Shaping a nanobody against a Roseovarius DUF6497 protein

The target is a DUF6497 family protein from Roseovarius, or possibly one domain of it. Its site consists of strands bearing both hydrophobic and charged side chains, together with the neighbouring loops.

Target sequence: MSFLALPSVAEPVTLPSGGQVDLHEILTESGDDAKVTRLRYVTIGYAPDAAGQDSTLRDATFLCQNRALPILSQPTDGQTIIISLADRAAPFGVMDASVAQIFEVFTVRNDTCIWEAF

Starting nanobody (VHH): QVQLVESGGGLVQAGGSLRLSCAASESIFSSYAMGWFRQAPGPEREFVATIVGAGGRTYYRNSVKGRFTISRDNAKNTVYLQMNNMKPEDTAVYYCAAGGNEVGFKSGQYDYWGQGTQVTVSS

Modelled complex:
Amino acid sequence: MSFLALPSVAEPVTLPSGGQVDLHEILTESGDDAKVTRLRYVTIGYAPDAAGQDSTLRDATFLCQNRALPILSQPTDGQTIIISLADRAAPFGVMDASVAQIFEVFTVRNDTCIWEAF
Amino acid sequence: QVQLVESGGGLVQAGGSLRLSCAASESIFSSYAMGWFRQAPGPEREFVATIVGAGGRTYYRNSVKGRFTISRDNAKNTVYLQMNNMKPEDTAVYYCAAGGNEVGFKSGQYDYWGQGTQVTVSS
Repeated sequence: MSFLALPSVAEPVTLPSGGQVDLHEILTESGDDAKVTRLRYVTIGYAPDAAGQDSTLRDATFLCQNRALPILSQPTDGQTIIISLADRAAPFGVMDASVAQIFEVFTVRNDTCIWEAF
Repeated sequence: QVQLVESGGGLVQAGGSLRLSCAASESIFSSYAMGWFRQAPGPEREFVATIVGAGGRTYYRNSVKGRFTISRDNAKNTVYLQMNNMKPEDTAVYYCAAGGNEVGFKSGQYDYWGQGTQVTVSS
């Protein structure tokens, strides 16, 4: 009887735009008003800030809904999810103007990522 | 080194308005998160508003949403906070801050700070 234990390996995610990304970091922090979870992605072979805002929002919404929520075992209404896409891995919070990056902020409600337009 | 200088603070009656300005020494604002924080008597600077370079997205603390507006003028290297319908609980020293390339809601996520400007709302 053969037993094969496969390691849990993060595979590149293909986005609705056709772009591919790797998850490189998850950060959780307590905010003043709500819990904040950041999923930090690195794009493969493209600059995320060159895409149109509609395409970027669609991709980030997909990641929030189909990757971030499943990773959160019990998402809480009102918590914040931040999806970032960068053209390379960079330390969080370090000012580096050479990194091409975008991000979108969502609020969780009824297991749904709601985009905040403000 | 980025230097930030706030101005526009002062005394205002409840229901009134003030506009704060934050002049930066460098023209790289569109690449960084710019934010306003405030400190009333107490240990922590609380997040007020941020504007972030990729697309100029804005985010607000819930208690100021609808009353305060953050904006920027990249040609003047200046960030603004328009504060309307002010309340006594808005009384604080207001700080302009510049951070990394991601939105931040915590003061520890910002590297550069101004000296602050006092805002007092009388009732």

All structures and binding outcomes here are computed predictions, not measurements. Numbering runs sequentially along each chain rather than by an antibody scheme. Every mutation is in the binder and is made on the parent, the best design so far, which is replaced only when a variant improves on it.

The first trial changes asparagine 101 to valine and phenylalanine 105 to tyrosine in CDR3. Asn101 hydrogen-bonds to target Gln101, and Phe105 rests against target Ile82. The variant's predicted affinity sinks far below the parent's. No reliable pose emerges, so a lost hydrogen bond and an awkwardly placed hydroxyl both remain possible causes.

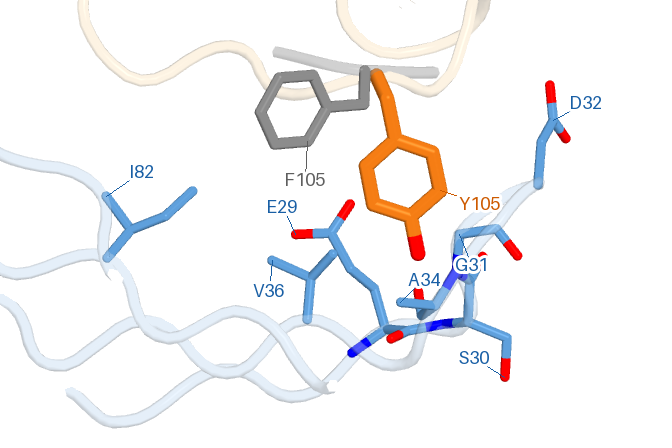
Phenylalanine 105 to tyrosine on the parent's pose, with the old side chain gray, the new orange, and target residues including Val36 and Ile82 blue. Throughout, dashed lines are the polar contacts of just the one model drawn; the description keeps to bonds found in a majority of the models.

The second trial changes phenylalanine 29 to serine in CDR1 and glycine 55 to asparagine in CDR2, neither in steady contact with the target. Modelled association is favored over the parent, and both mutations are kept. Ser29 makes no lasting contact, but Asn55 lies against target Ile102 and hydrogen-bonds to target Glu104 and, through its backbone, Gln53. Binder Ala54 gains a backbone hydrogen bond with target Gln101, suggesting that CDR2 settles along this strand.

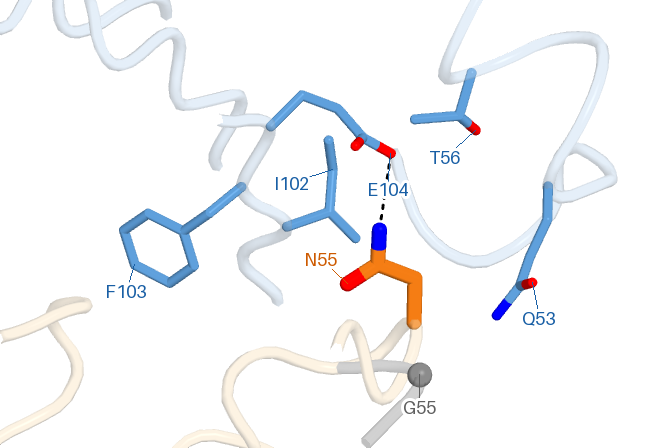
Glycine 55 to asparagine, with target Gln53, Ile102 and Glu104.

Next come tyrosine 59 to serine in CDR2 and glycine 99 to lysine in CDR3. Tyr59 contacts target Val105 and hydrogen-bonds to its backbone, while Gly99 grazes target Met95. Computed binding strength seems far lower than the parent's. The variant cannot be placed with confidence; serine may be too short to replace the ring, or lysine's charge poorly accommodated.

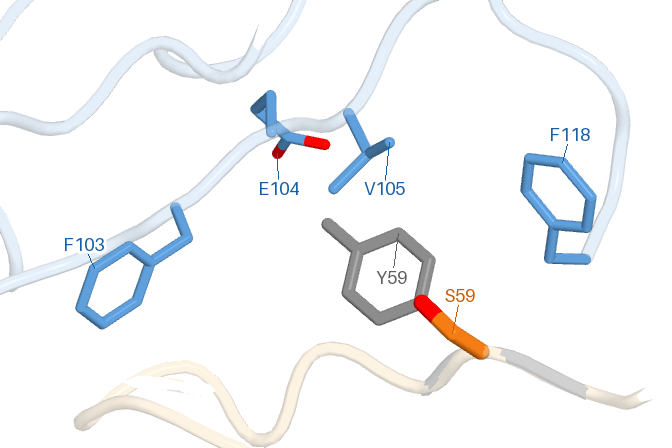
Tyrosine 59 to serine on the parent's pose, with target Val105 and Phe118.

The fourth trial pairs tyrosine 59 to valine, again removing the ring from target Val105, with glycine 100 to leucine, where CDR3 skims target Gly93, Val94 and Met95. The predicted effect on binding is strongly unfavorable. Without a dependable pose, loss of the tyrosine cannot be separated from possible crowding by leucine.

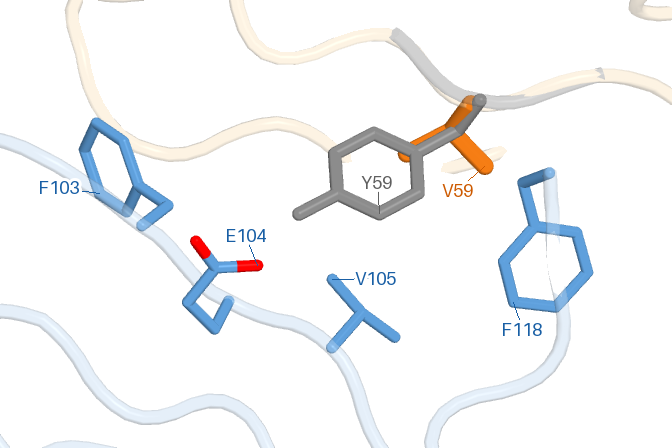
Tyrosine 59 to valine on the parent's pose, with target Phe103 and Val105.

Alanine 98 to proline alters the base of CDR3, which brushes target Met95. The variant is predicted to bind less favorably than the parent. Pro98 sits more firmly on Met95, but binder Ala54 and Asn55 lose their backbone hydrogen bonds to the target. The rigid proline may tilt the binder at CDR2's expense.

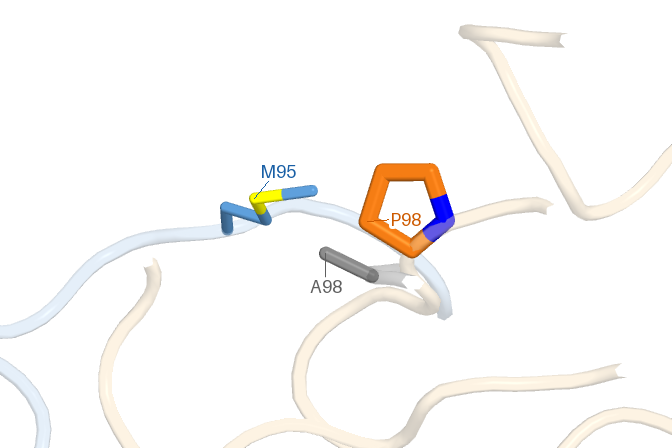
Alanine 98 to proline, with target Met95.

The sixth trial changes glycine 53 to tryptophan and arginine 57 to isoleucine in CDR2. Gly53 lightly touches target Gln101 and Phe103, while Arg57 lies against target Trp115 and forms a salt bridge with target Glu104. Predicted affinity falls far below the parent's, and no convincing pose is found. Isoleucine cannot keep the salt bridge, and tryptophan may not fit.

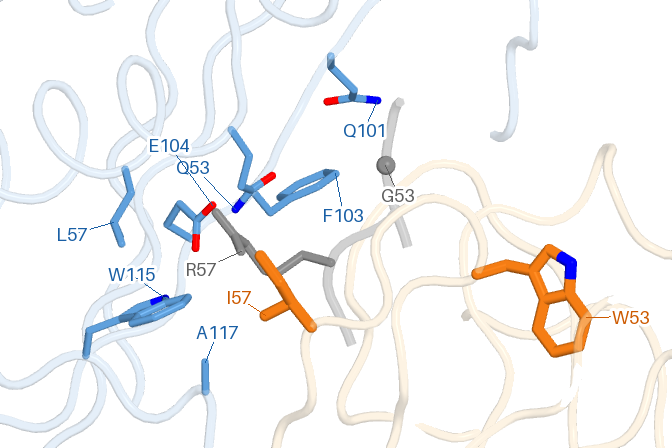
Glycine 53 to tryptophan and arginine 57 to isoleucine, with target Phe103, Glu104 and Trp115.

Tyrosine 32 to arginine replaces a CDR1 ring lying on target Met95 and Ala97. Modelled association is about on par with the parent. Arg32 retains the Met95 contact, so its aliphatic stem may stand in for the ring.

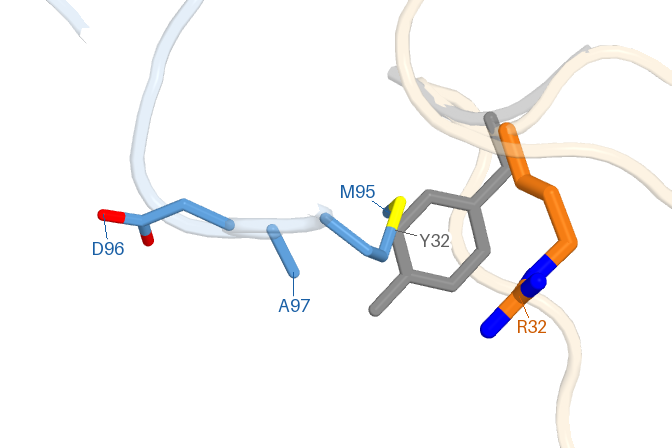
Tyrosine 32 to arginine, with target Met95, Asp96 and Ala97.

The eighth trial combines glycine 53 to leucine, near target Gln101 and Phe103, with glycine 99 to aspartate, near target Met95. Computed binding strength seems much lower than the parent's. The pose is uncertain, leaving crowding at 53 and a charge beside a hydrophobic loop as plausible explanations.

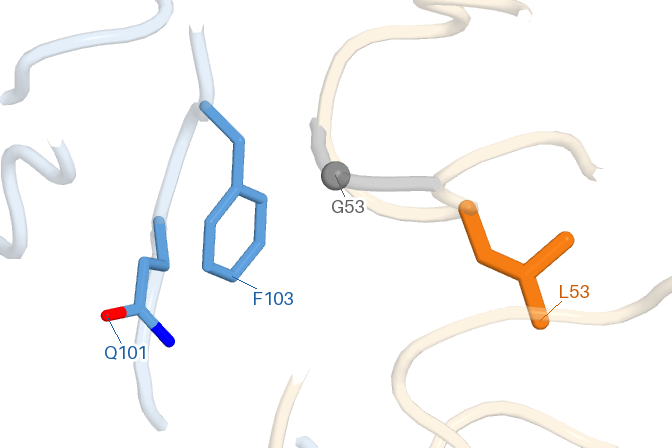
Glycine 53 to leucine on the parent's pose, with target Gln101 and Phe103.

Alanine 54 to glycine trims a CDR2 residue that contacts target Asp49 and pairs its backbone with target Gln101. The prediction for binding is unfavorable. Gly54 only grazes these residues and the hydrogen bond disappears, probably because the methyl group both fills space and restrains the loop.

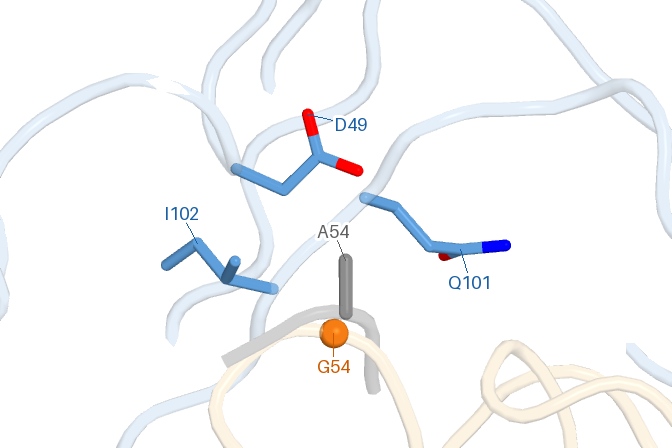
Alanine 54 to glycine, with target Asp49, Gln101 and Ile102.

Asparagine 55 to glycine reverts the residue engaging target Gln53, Ile102 and Glu104. From the modelled complex, the variant is expected to bind less favorably than the parent. Those contacts vanish, along with binder Ala54's backbone pairing. Since binder Ser29 is still present, this points to Asn55 as the useful mutation of the second trial.

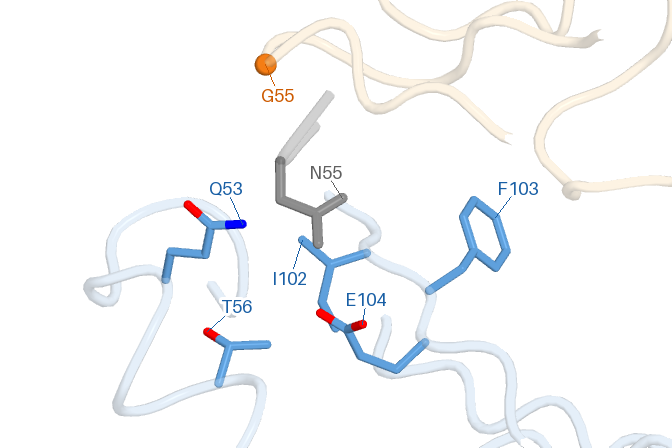
Asparagine 55 to glycine, with target Gln53, Ile102 and Glu104.

Glutamate 102 to isoleucine removes a CDR3 side chain that forms salt bridges with target Arg38 and Arg40 and touches target Phe92 and Phe103. Predicted affinity stays roughly level with the parent's. Ile102 rests on target Phe92 and Gly93, so hydrophobic contact may compensate for the salt bridges, whose net value is often reduced by the cost of shedding water.

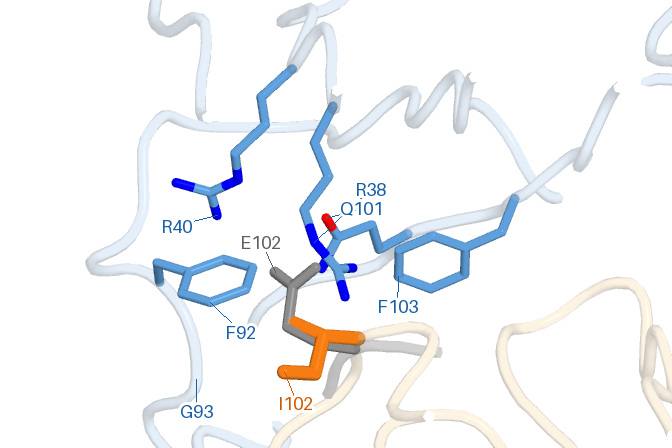
Glutamate 102 to isoleucine, with target Arg38, Arg40 and Phe92.

Glutamine 109 to aspartate shortens a CDR3 residue in marginal contact with target Glu29 and Arg38. Modelled association is comparable to the parent's. Asp109 finds no steady partner, as might be expected of a peripheral position.

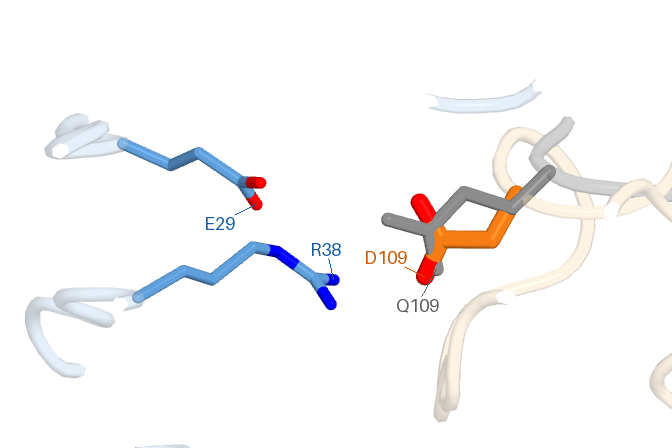
Glutamine 109 to aspartate, with target Glu29 and Arg38.

Valine 52 to leucine enlarges a CDR2 side chain seated on target Phe103. Computed binding strength seems lower than the parent's. Leu52 keeps that contact, and the framework gains polar links to target Asp32 and Asp33, but binder Ala54 loses its hold and Asn55 leaves target Ile102. The longer side chain probably props CDR2 away from the strand.

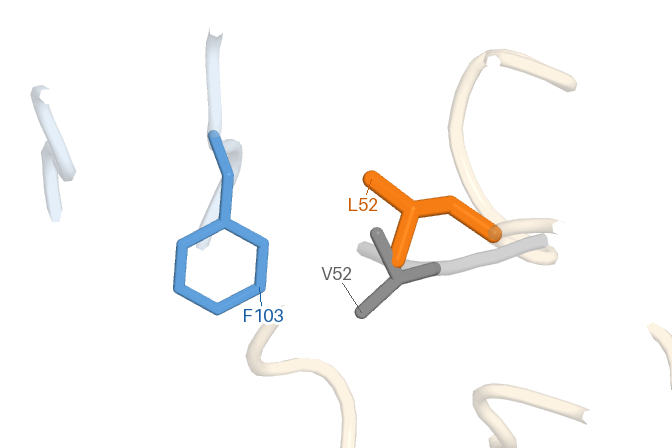
Valine 52 to leucine, with target Phe103.

The fourteenth trial changes glycine 99 to phenylalanine and phenylalanine 105 to isoleucine. In this parent, Gly99 skims target Met95 and Phe105 lies on target Val105. The predicted effect on binding is favorable, and both mutations are carried forward. The pose shifts, with Phe99 against target Phe92 and Gly93, Ile105 against target Glu29 and Val36, and binder Tyr59 reaching target Thr80. Aromatic packing at 99 and a better fit at 105 may both contribute, but neither is tested alone.

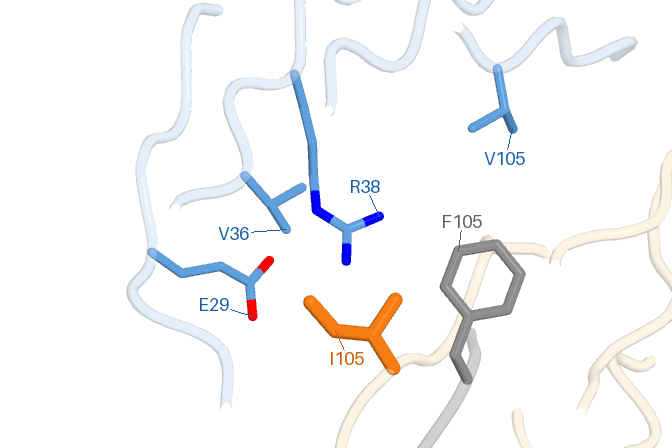
Phenylalanine 105 to isoleucine, with target Glu29, Val36 and Val105.

Valine 103 to leucine extends a CDR3 residue that contacts target Ile82 and Phe103 while its backbone hydrogen-bonds to target Arg38. The variant is predicted to bind more favorably than the parent and replaces it. Leu103 has the same partners, and some contacts elsewhere lapse, including binder Glu102's salt bridge to Arg38. The contacts do not explain the gain, though leucine may fill the hydrophobic patch better.

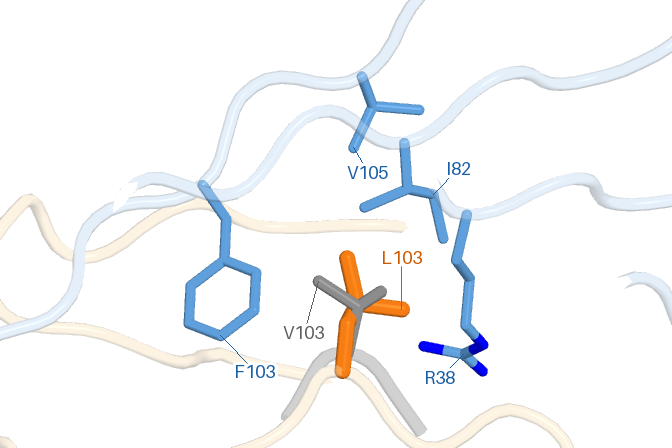
Valine 103 to leucine, with target Arg38, Ile82 and Phe103.

The next trial changes glutamate 102 to tyrosine and leucine 103 to proline. Glu102 now pairs with target Arg40 and touches target Phe92, Gly93 and Phe103, while Leu103 holds the contacts just described. Predicted affinity sinks far below the parent's, with no reliable pose. Proline is a plausible cause because it would constrain the backbone that bonds to target Arg38, although tyrosine's bulk may also matter.

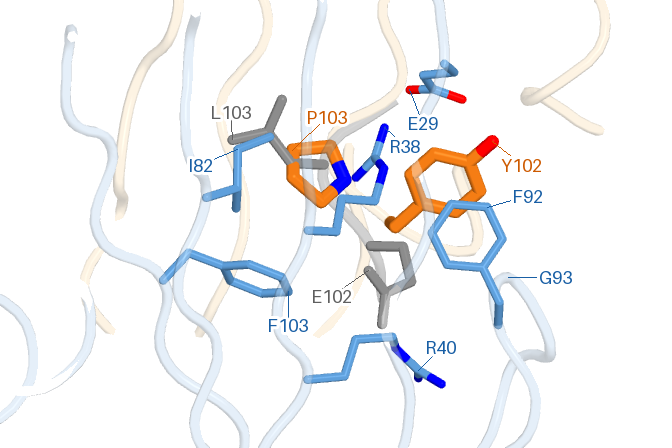
Glutamate 102 to tyrosine and leucine 103 to proline on the parent's pose, with target Arg38, Arg40 and Ile82.

Alanine 54 to leucine adds bulk where CDR2 meets target Asp49 and Gln101. Modelled association is favored over the parent, and the mutation is kept. Leu54 preserves the backbone pairing and spreads over target Asp49, Ala100, Gln101 and Ile102. The progression from glycine through alanine to leucine suggests that this position rewards buried nonpolar surface.

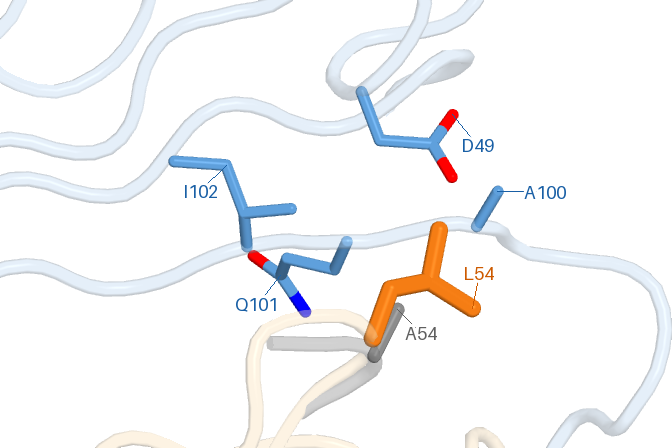
Alanine 54 to leucine, with target Asp49, Ala100, Gln101 and Ile102.

The eighteenth trial changes glycine 53 to phenylalanine and glutamate 102 to methionine. Gly53 brushes target Gln101 and Phe103, and Glu102 again bridges target Arg38 and Arg40. Computed binding strength seems far lower than the parent's, and the variant has no dependable placement. Because isoleucine is tolerated at 102 in an earlier parent and every variant enlarging Gly53 fares badly, crowding at 53 is the likelier cause.

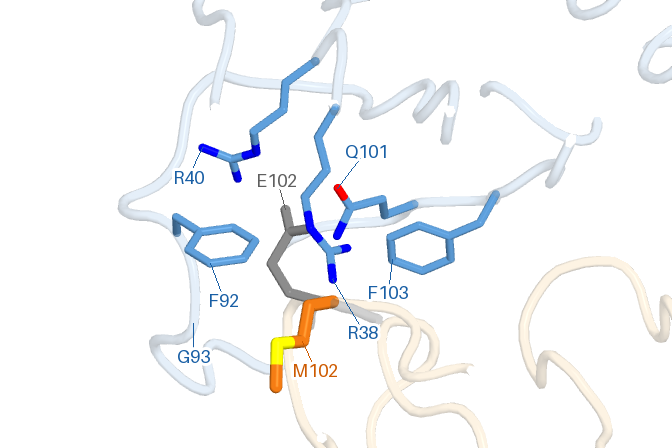
Glutamate 102 to methionine, with target Arg38, Arg40 and Phe92.

The best design is that of the seventeenth trial, predicted to bind far better than the starting nanobody. Its new residues are Ser29, Leu54, Asn55, Phe99, Leu103 and Ile105.

Final sequence: QVQLVESGGGLVQAGGSLRLSCAASESISSSYAMGWFRQAPGPEREFVATIVGLNGRTYYRNSVKGRFTISRDNAKNTVYLQMNNMKPEDTAVYYCAAFGNELGIKSGQYDYWGQGTQVTVSS

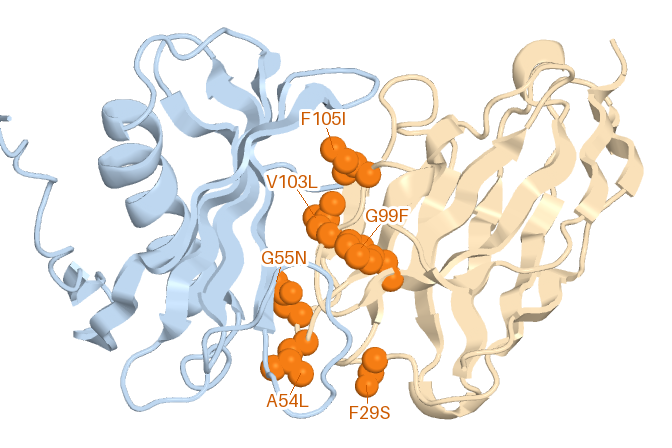
The whole final complex, with the target pale blue, the binder pale orange, and side chains that differ from the start as orange spheres.

The predictions favor a binder whose CDR2 lies closely along the target strand from Gln101 to Val105. On the binder, this means a compact valine at 52, a larger hydrophobic residue such as leucine at 54, and a hydrogen-bonding asparagine at 55. Binder Arg57 pairs with target Glu104, and binder Tyr59 covers target Thr80 and Val105. In CDR3, they favor leucine at 103 against target Ile82 and Phe103 and, as a pair, an aromatic ring at 99 against target Phe92 with isoleucine at 105 against target Val36. Binder positions 32, 102 and 109 each tolerate a substitution without gain.

The predictions disfavor leucine at binder position 52, glycine at 54 or 55, and proline at 98, all of which loosen CDR2's modelled backbone pairing with the target. On the weaker evidence of paired mutations, they also argue against enlarging binder Gly53 or Gly100, replacing Arg57 or Tyr59, or placing a charge at 99 or a proline at 103.